# Reshaping a nanobody against an acyl carrier protein

A loop histidine, with several acidic residues nearby, marks the site examined here on an acyl carrier protein from Hyphomicrobiales. All structures and outcomes below were predicted by computation, and none was checked by experiment.

Target sequence: MQASFDSDRVLRWIVVYLAVISGEDSDTIDPDMPLSHFDLDSVDAVEMALQFETTFDRQIGAEFFLAANATVRGLAELIIANAAAHAD

Starting nanobody: EVQLQESGGGLVQAGGSLRLSCAASGRTFSISNMGWFRQAPGKEREFVAEIDWGDGTAYYADSVKGRFTISRDNAKNTVYLQMNSLKPEDTAVYYCAAKERGARPIAYWGQGTQVTVSS

In silico complex, binder last:
């Protein structure tokens, strides 16, 4: 099943993914939480990028999931902005 | 181990202010983030605010932006939550939380402090 690619869908996917790897309930993960809360390392980032590609049928650099000073919402926005910039 | 002790909760009229404190003790060198969550009766615990322990960058839930301020005192290993313009909807038990570097999920929680905002 291929998810549609928009800001809301990407954000919800990120929240669910972070909930799974952290063991937290997705209801407790707020989009305004810092990404650093989840302490992702490079292995985590590569795995998340691969799952992103499977889910959205798009490639993404693993470095997006290691973005400094980003919120969960900010990550979704960066991903969408990057996709929009390359669609042209 | 890290121990967290909240204080400053209480009963306040809508529009009023309270300041919560959370003192961390023990092996505090491993703390990477500290923050506040709250839980109202019958609801899930929800994020309120978090501060990056290294650079002091503060993050807030949308529902409290502009009204609440998180701050820290590194010398005392203490975080504060200044709550202004309080609403009845802010009524909850407020929990201090500390994220240990490398740990999942959030490793340490305080016992909670009740905040009650009367209309």
């Amino acid at each position: 099943m291929q998810a549609s690619f928009d800001s809301d869908r990407v954000l919800r996917w990120i929240v669910v993914y972070l909930a799974v790897i952290s063991g937290e309930d997705s209801d407790t993960i707020d989009p305004d939480m810092p990404l650093s809360h989840f302490d992702l390392d490079s292995v985590d980032a590569v795995e998340m990028a691969l799952q992103f590609e499977t889910t959205f049928d798009r490639q993404i650099g693993a470095e997006f999931f290691l973005a400094a000073n980003a919120t969960v919402r900010g990550l979704a926005e960066l991903i969408i902005a990057n996709a929009a910039a390359h669609a042209d | 181990e890290v121990q967290l002790q909240e204080s400053g909760g209480g009963l306040v009229q809508a529009g009023g202010s309270l300041r919560l404190s959370c003192a961390a003790s023990g092996r505090t060198f491993s703390i990477s983030n500290m923050g506040w969550f709250r839980q109202a009766p019958g609801k899930e615990r929800e994020f309120v605010a978090e501060i990056d322990w290294g650079d002091g960058t503060a993050y807030y839930a949308d529902s409290v932006k502009g009204r609440f301020t998180i701050s820290r005192d590194n010398a005392k290993n203490t975080v504060y939550l200044q709550m202004n313009s309080l609403k009845p909807e802010d009524t909850a038990v407020y929990y201090c939380a500390a994220k240990e570097r490398g740990a999942r999920p959030i490793a340490y929680w305080g016992q909670g402090t009740q905040v009650t905002v009367s209309s």

Numbering is sequential along each chain and follows no antibody scheme. At the start, the histidine, target H37, was hydrogen-bonded to binder E50 in CDR2 and lay against binder I106 in CDR3. Every swap was made in the binder, on the best design so far, called the baseline.

1. E50Q, P105G and I106F greatly reduced predicted binding, and the starting design stayed. No reliable complex emerged. Altering the CDR2 bond to target H37, crowding that histidine with phenylalanine or loosening CDR3 with glycine could each have contributed.

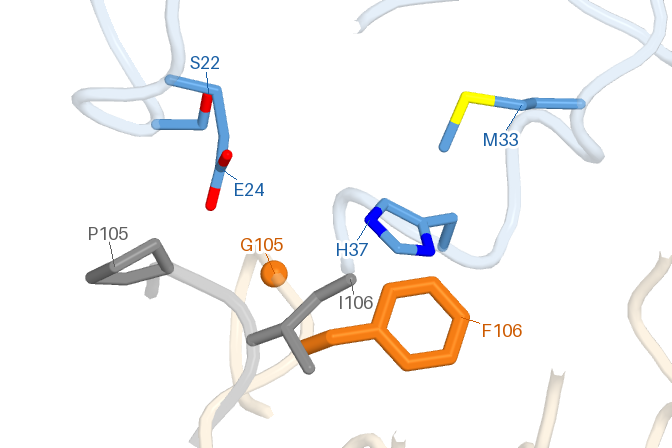
I106F and P105G overlaid on the earlier pose near target S22, E24, M33 and H37, with old side chains gray, new ones orange and target residues blue. Only one of the repeated predictions is pictured each time, with dashes for its possible hydrogen bonds; the text follows the consensus of the predictions, so the two can differ.

2. R101H with I106P, both in CDR3, improved predicted binding and became the baseline. Arginine had only grazed target D39, whereas histidine hydrogen-bonded to it. Proline gave up the contact with target H37, and binder D62 lost a backbone bond to target D32. The new bond or a stiffer loop may have outweighed these losses.

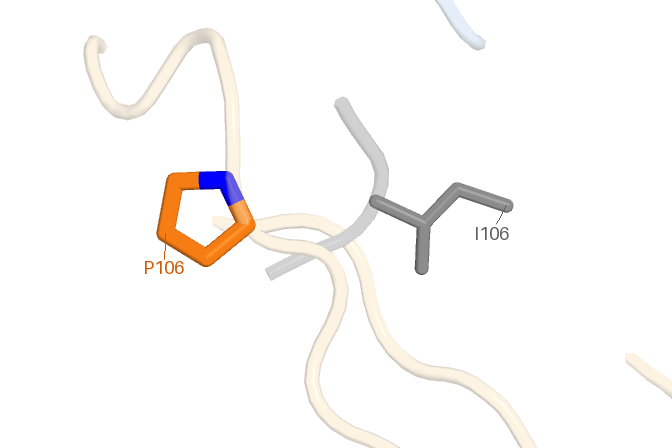
I106P, with the old binder overlaid on the new pose.

3. S32N, N33Y and A107P outperformed the baseline in silico and were carried forward. In CDR1, N32 gained a hydrogen bond to the backbone of target S36, while Y33 kept its predecessor's bond to S36 and added packing against target P34, S36 and H37. In CDR3, P107 reached target E24, and framework F37 and R45 settled against target T28. A hydroxyl-bearing ring plausibly suited this partly polar patch, although no swap was tested alone.

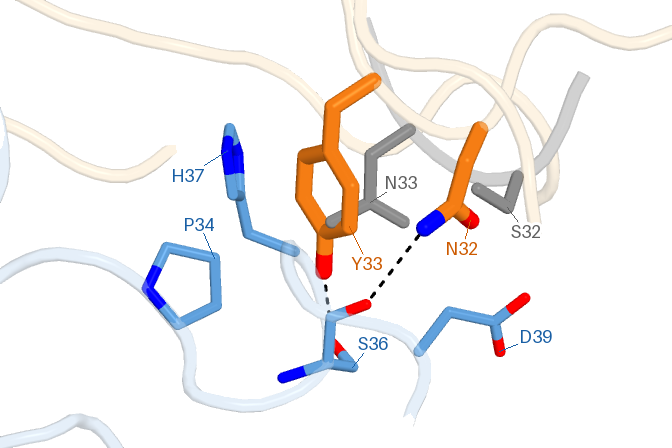
N33Y and S32N beside target P34, S36, H37 and D39.

4. Y33V and G102D underperformed by a wide margin in silico and were dropped. No dependable pose was found. Valine probably could not cover target P34, S36 and H37 as tyrosine had, and aspartate put negative charge where the glycine backbone had bonded to target D39.

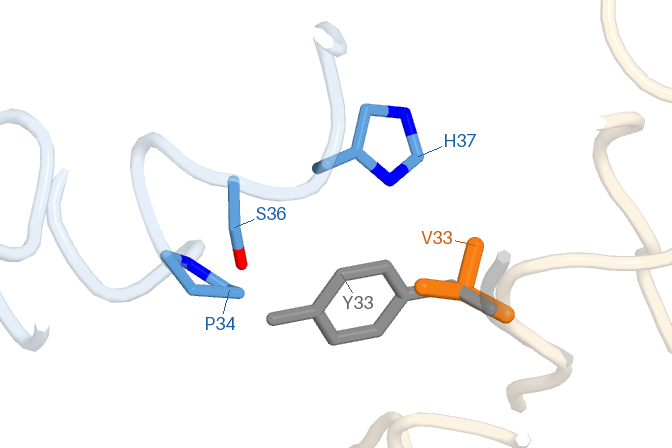
Y33V beside target P34, S36 and H37.

5. With Y33T, R104Y and P107L, predicted binding was sharply reduced, so the baseline held. The swaps removed the CDR1 ring, the arginine bonded to the backbone of target I21, and the proline against target E24. The new pose was too uncertain to show which loss mattered.

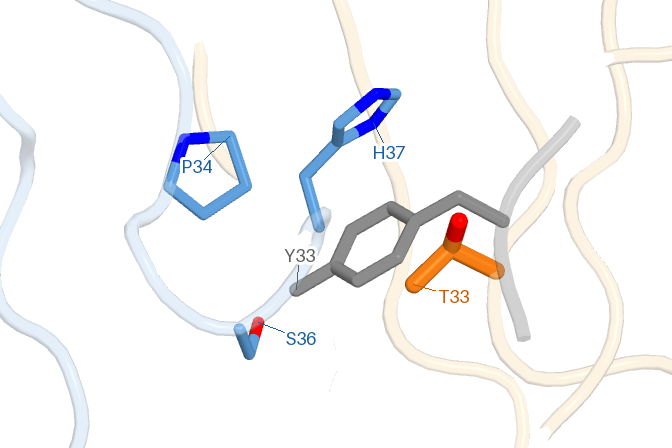
Y33T with target P34, S36 and H37.

6. Y59R and P106S fell far below the baseline in silico and were discarded. Y59 in CDR2 had rested on target P34 and T71, while P106 only brushed target S22. Without a trustworthy new pose, lost ring packing and a looser CDR3 remained possible explanations.

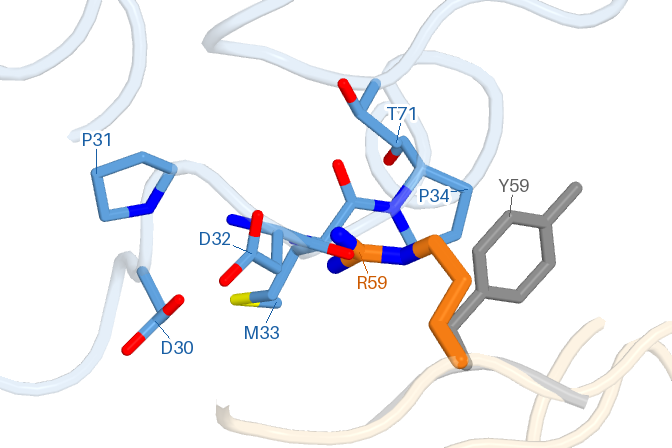
Y59R overlaid on the earlier pose, near target D32, M33, P34 and T71.

7. K99R with P107A strongly reduced predicted binding and was not kept. The old CDR3 residues had leaned on target H37 and E24, respectively, and the variant could not be placed reliably. Arginine preserved the charge, so its bulk, or the loss of proline's rigidity, may have been responsible.

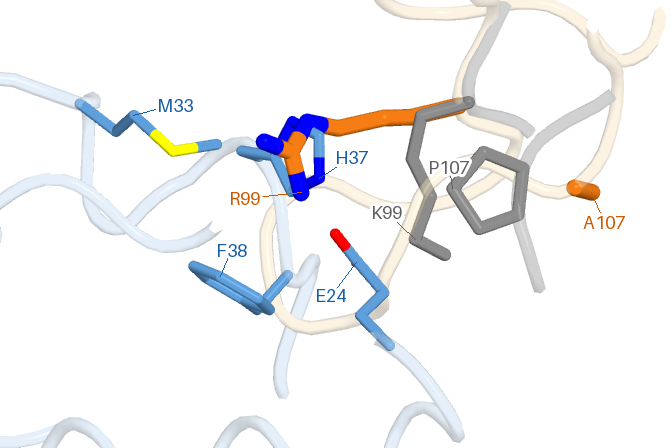
P107A and K99R on the earlier pose, with target E24, M33, H37 and F38.

8. G102E and P105S underperformed in silico, leaving the baseline in place. The backbone bond from position 102 to target D39 gave way to glancing contact with target F38 and D39, while position 105 still just skimmed target S22. Binder N32 gained a bond to the backbone of target H37, and A103 met target L40, but these apparently did not offset a lost bond and an added acid near D39.

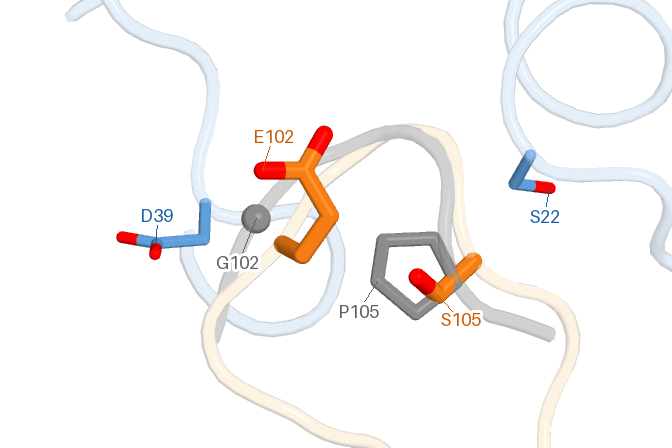
G102E and P105S beside target S22 and D39.

9. H101K, A103M and P107N left predicted binding much reduced and were set aside. No credible pose formed. H101 had lightly touched target D39, and A103 had sat at the edge of target I21, F38, L40 and their neighbours. Methionine may have been too large there, though losing the proline against target E24 could also explain the result.

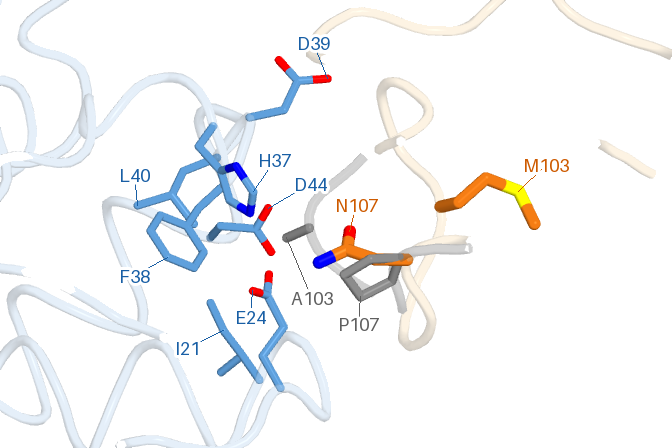
A103M and P107N on the earlier pose, near target I21, E24, F38, D39 and L40.

10. N32S, Y59K and G102E underperformed heavily in silico, and the baseline stood. The old residues had supplied bonds to target S36 and D39 and packing on target P34 and T71. Their replacements could not be located with confidence, perhaps because several anchors were disturbed at once.

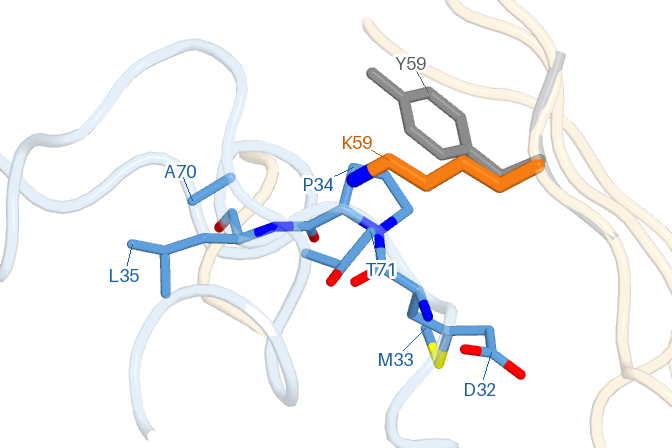
Y59K on the earlier pose, near target D32, P34, L35 and T71.

11. Y33R, Y59E and A103D greatly reduced predicted binding and were rejected. The pose was unresolved. Both tyrosines touching target P34 had become flexible, charged residues, and the new aspartate may have been repelled by target D39 and D44.

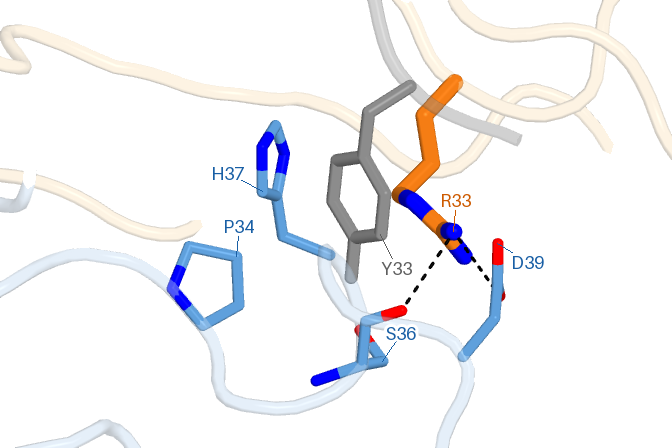
Y33R beside target P34, S36, H37 and D39.

12. S30N in CDR1 and D52N in CDR2 improved predicted binding, giving a new baseline. Neither position made lasting contact with the target before or after, so contacts did not explain the gain. Removing a negative charge may have helped against this acidic protein.

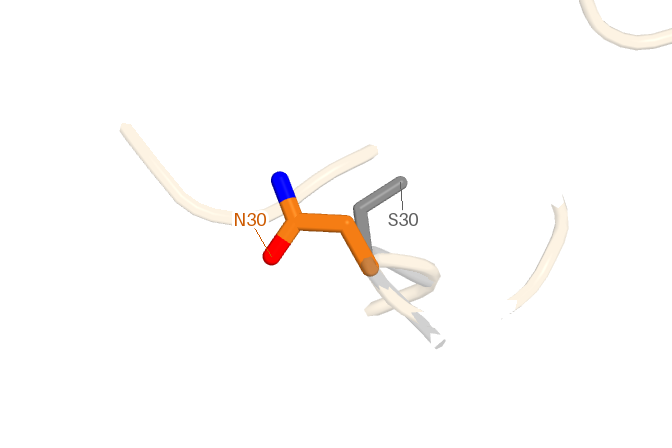
S30N, with no target residue near enough to draw.

13. N32R, E50D and Y59V trailed the baseline badly in silico and were not retained. No reliable arrangement emerged. The shorter aspartate may have missed target H37, valine offered less surface to target P34 and T71, and arginine may have forfeited the bond to target S36.

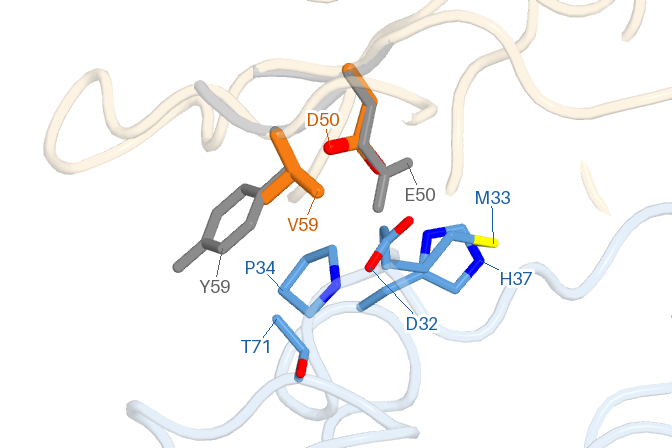
E50D and Y59V on the earlier pose, with target D32, M33, P34, H37 and T71.

14. After N32D and Y33L, predicted binding was steeply reduced, and the baseline remained. Binder position 32 exchanged its bond to the backbone of target S36 for a like-charge approach to target D39. Leucine still covered target P34 and H37 but lacked tyrosine's bond to S36. Framework packing on target T28 and the bond from H101 to target D39 also disappeared, suggesting that the CDR1 changes unsettled the wider interface.

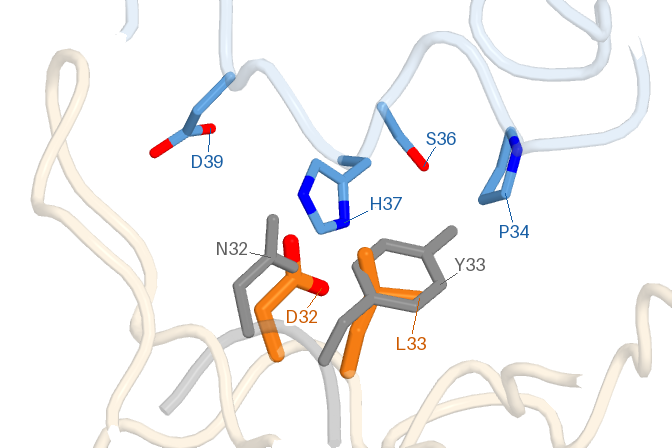
Y33L and N32D beside target P34, S36, H37 and D39.

15. Y59S with R104K reduced predicted binding and was dropped. Serine kept contact with target P34 but not T71. Lysine lay against target I21 and S22, without arginine's bond to the I21 backbone or its salt bridge to target D44. Arginine's broad guanidinium group may have reached partners that a single amine could not.

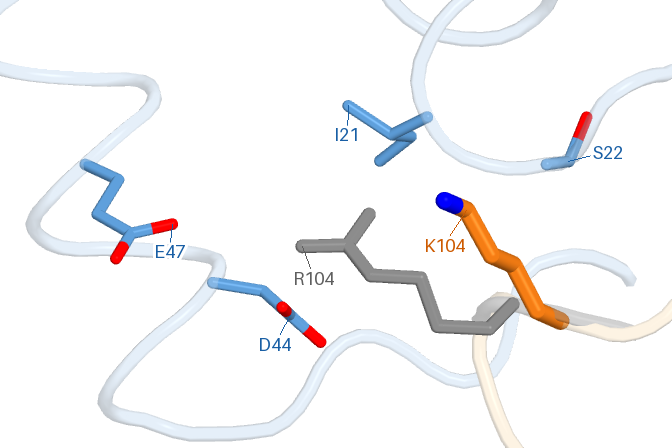
R104K beside target I21, S22, D44 and E47.

16. Y33R, Y59K and G102I underperformed severely in silico and were discarded. The binder found no convincing position. Extra positive charge apparently could not make up for losing both rings on target P34 and the glycine bonded to target D39.

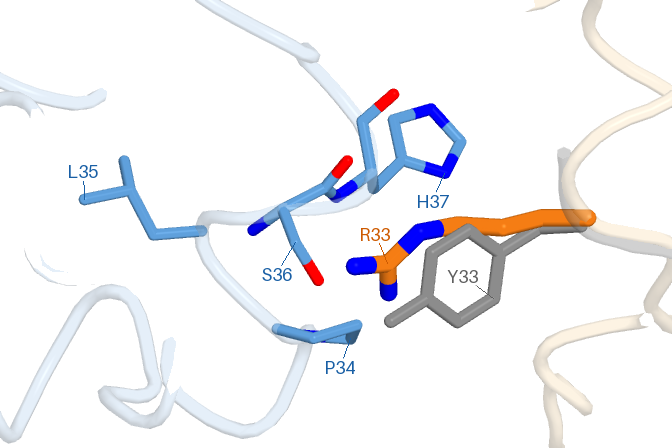
Y33R on the earlier pose, with target P34, L35, S36 and H37.

17. E50D, K99R and G102S caused a large reduction in predicted binding, so the baseline was kept. The complex was too uncertain to read. Both changes beside target H37 preserved charge, hinting that shape mattered there, although serine may instead have disturbed the backbone bond to target D39.

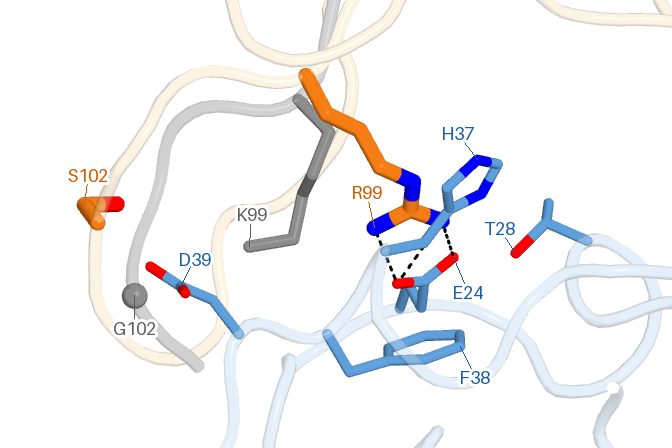
K99R and G102S with target E24, T28, H37, F38 and D39.

18. R104T and P107S greatly underperformed in silico and were not adopted. Threonine lost the bond to target I21 and the salt bridge to target D44, while serine only grazed target E24, where proline had packed. H101 also lost its bond to target D39, consistent with a general loosening of CDR3.

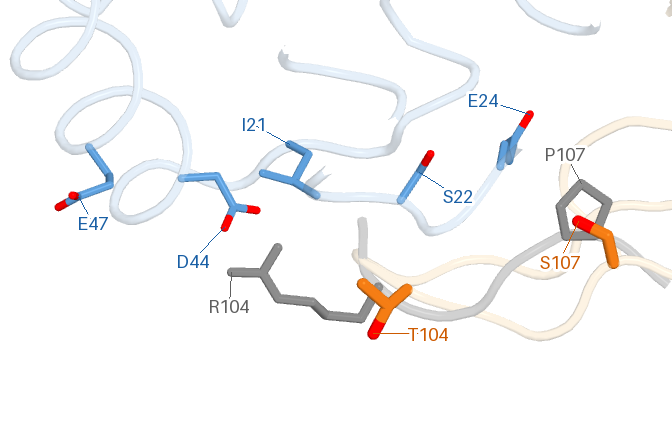
R104T and P107S with target I21, S22, E24, D44 and E47.

19. With N32D and P106A, predicted binding was greatly reduced, and the baseline held. No dependable pose remained. Replacing the asparagine bonded to target S36 may again have brought an acid near target D39. P106 had scarcely touched target S22 and G23, so any contribution from it probably lay in loop shape.

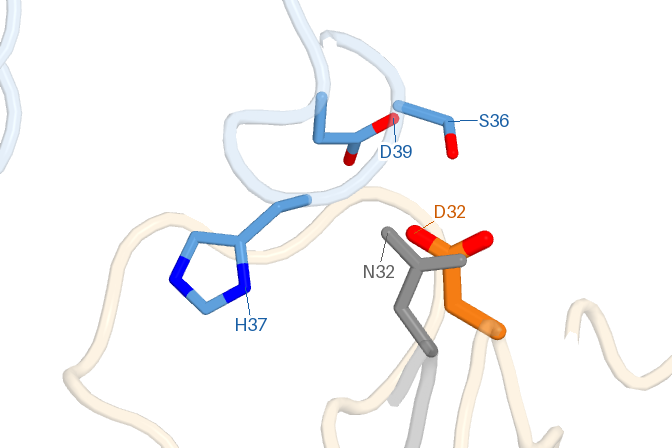
N32D beside target S36, H37 and D39.

The best design overall was variant 12, carrying S30N, S32N, N33Y, D52N, R101H, I106P and A107P. It far outperformed the start in silico, and its interface was predicted with confidence.

Final sequence: EVQLQESGGGLVQAGGSLRLSCAASGRTFNINYMGWFRQAPGKEREFVAEINWGDGTAYYADSVKGRFTISRDNAKNTVYLQMNSLKPEDTAVYYCAAKEHGARPPPYWGQGTQVTVSS

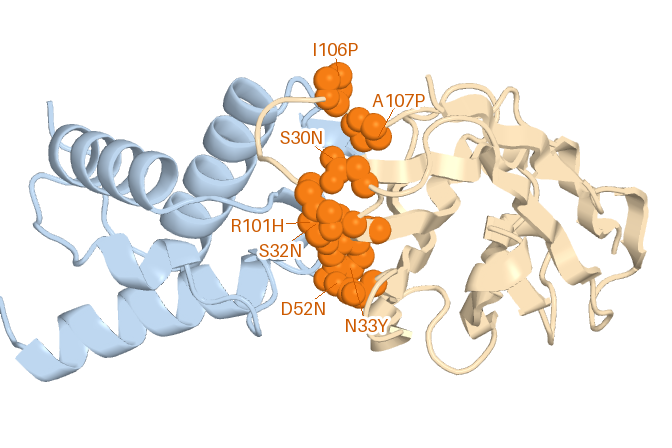
The whole final complex, with the target pale blue, the binder pale orange and side chains that differ from the start as orange spheres.

The predictions favored a binder that enclosed the target loop from P34 to D39. Tyrosines at binder positions 33 and 59 covered target P34, a glutamate at 50 and a lysine at 99 held target H37, and a neutral amide at 32 bonded to the backbone of target S36. In CDR3, they favored histidine at 101 and glycine at 102 for target D39, a small residue at 103, arginine at 104 for target I21 and D44, and prolines at 106 and 107, the latter against target E24. Framework F37, R45 and F47 added packing on target T28, D30 and M33.

Because swaps always came in groups, each preference remained an inference. Taken together, the predictions argued against acids at binder positions 32, 102 and 103, against trading either tyrosine for a smaller or charged residue, and against assuming that an equal charge would serve at positions 50, 99 or 104.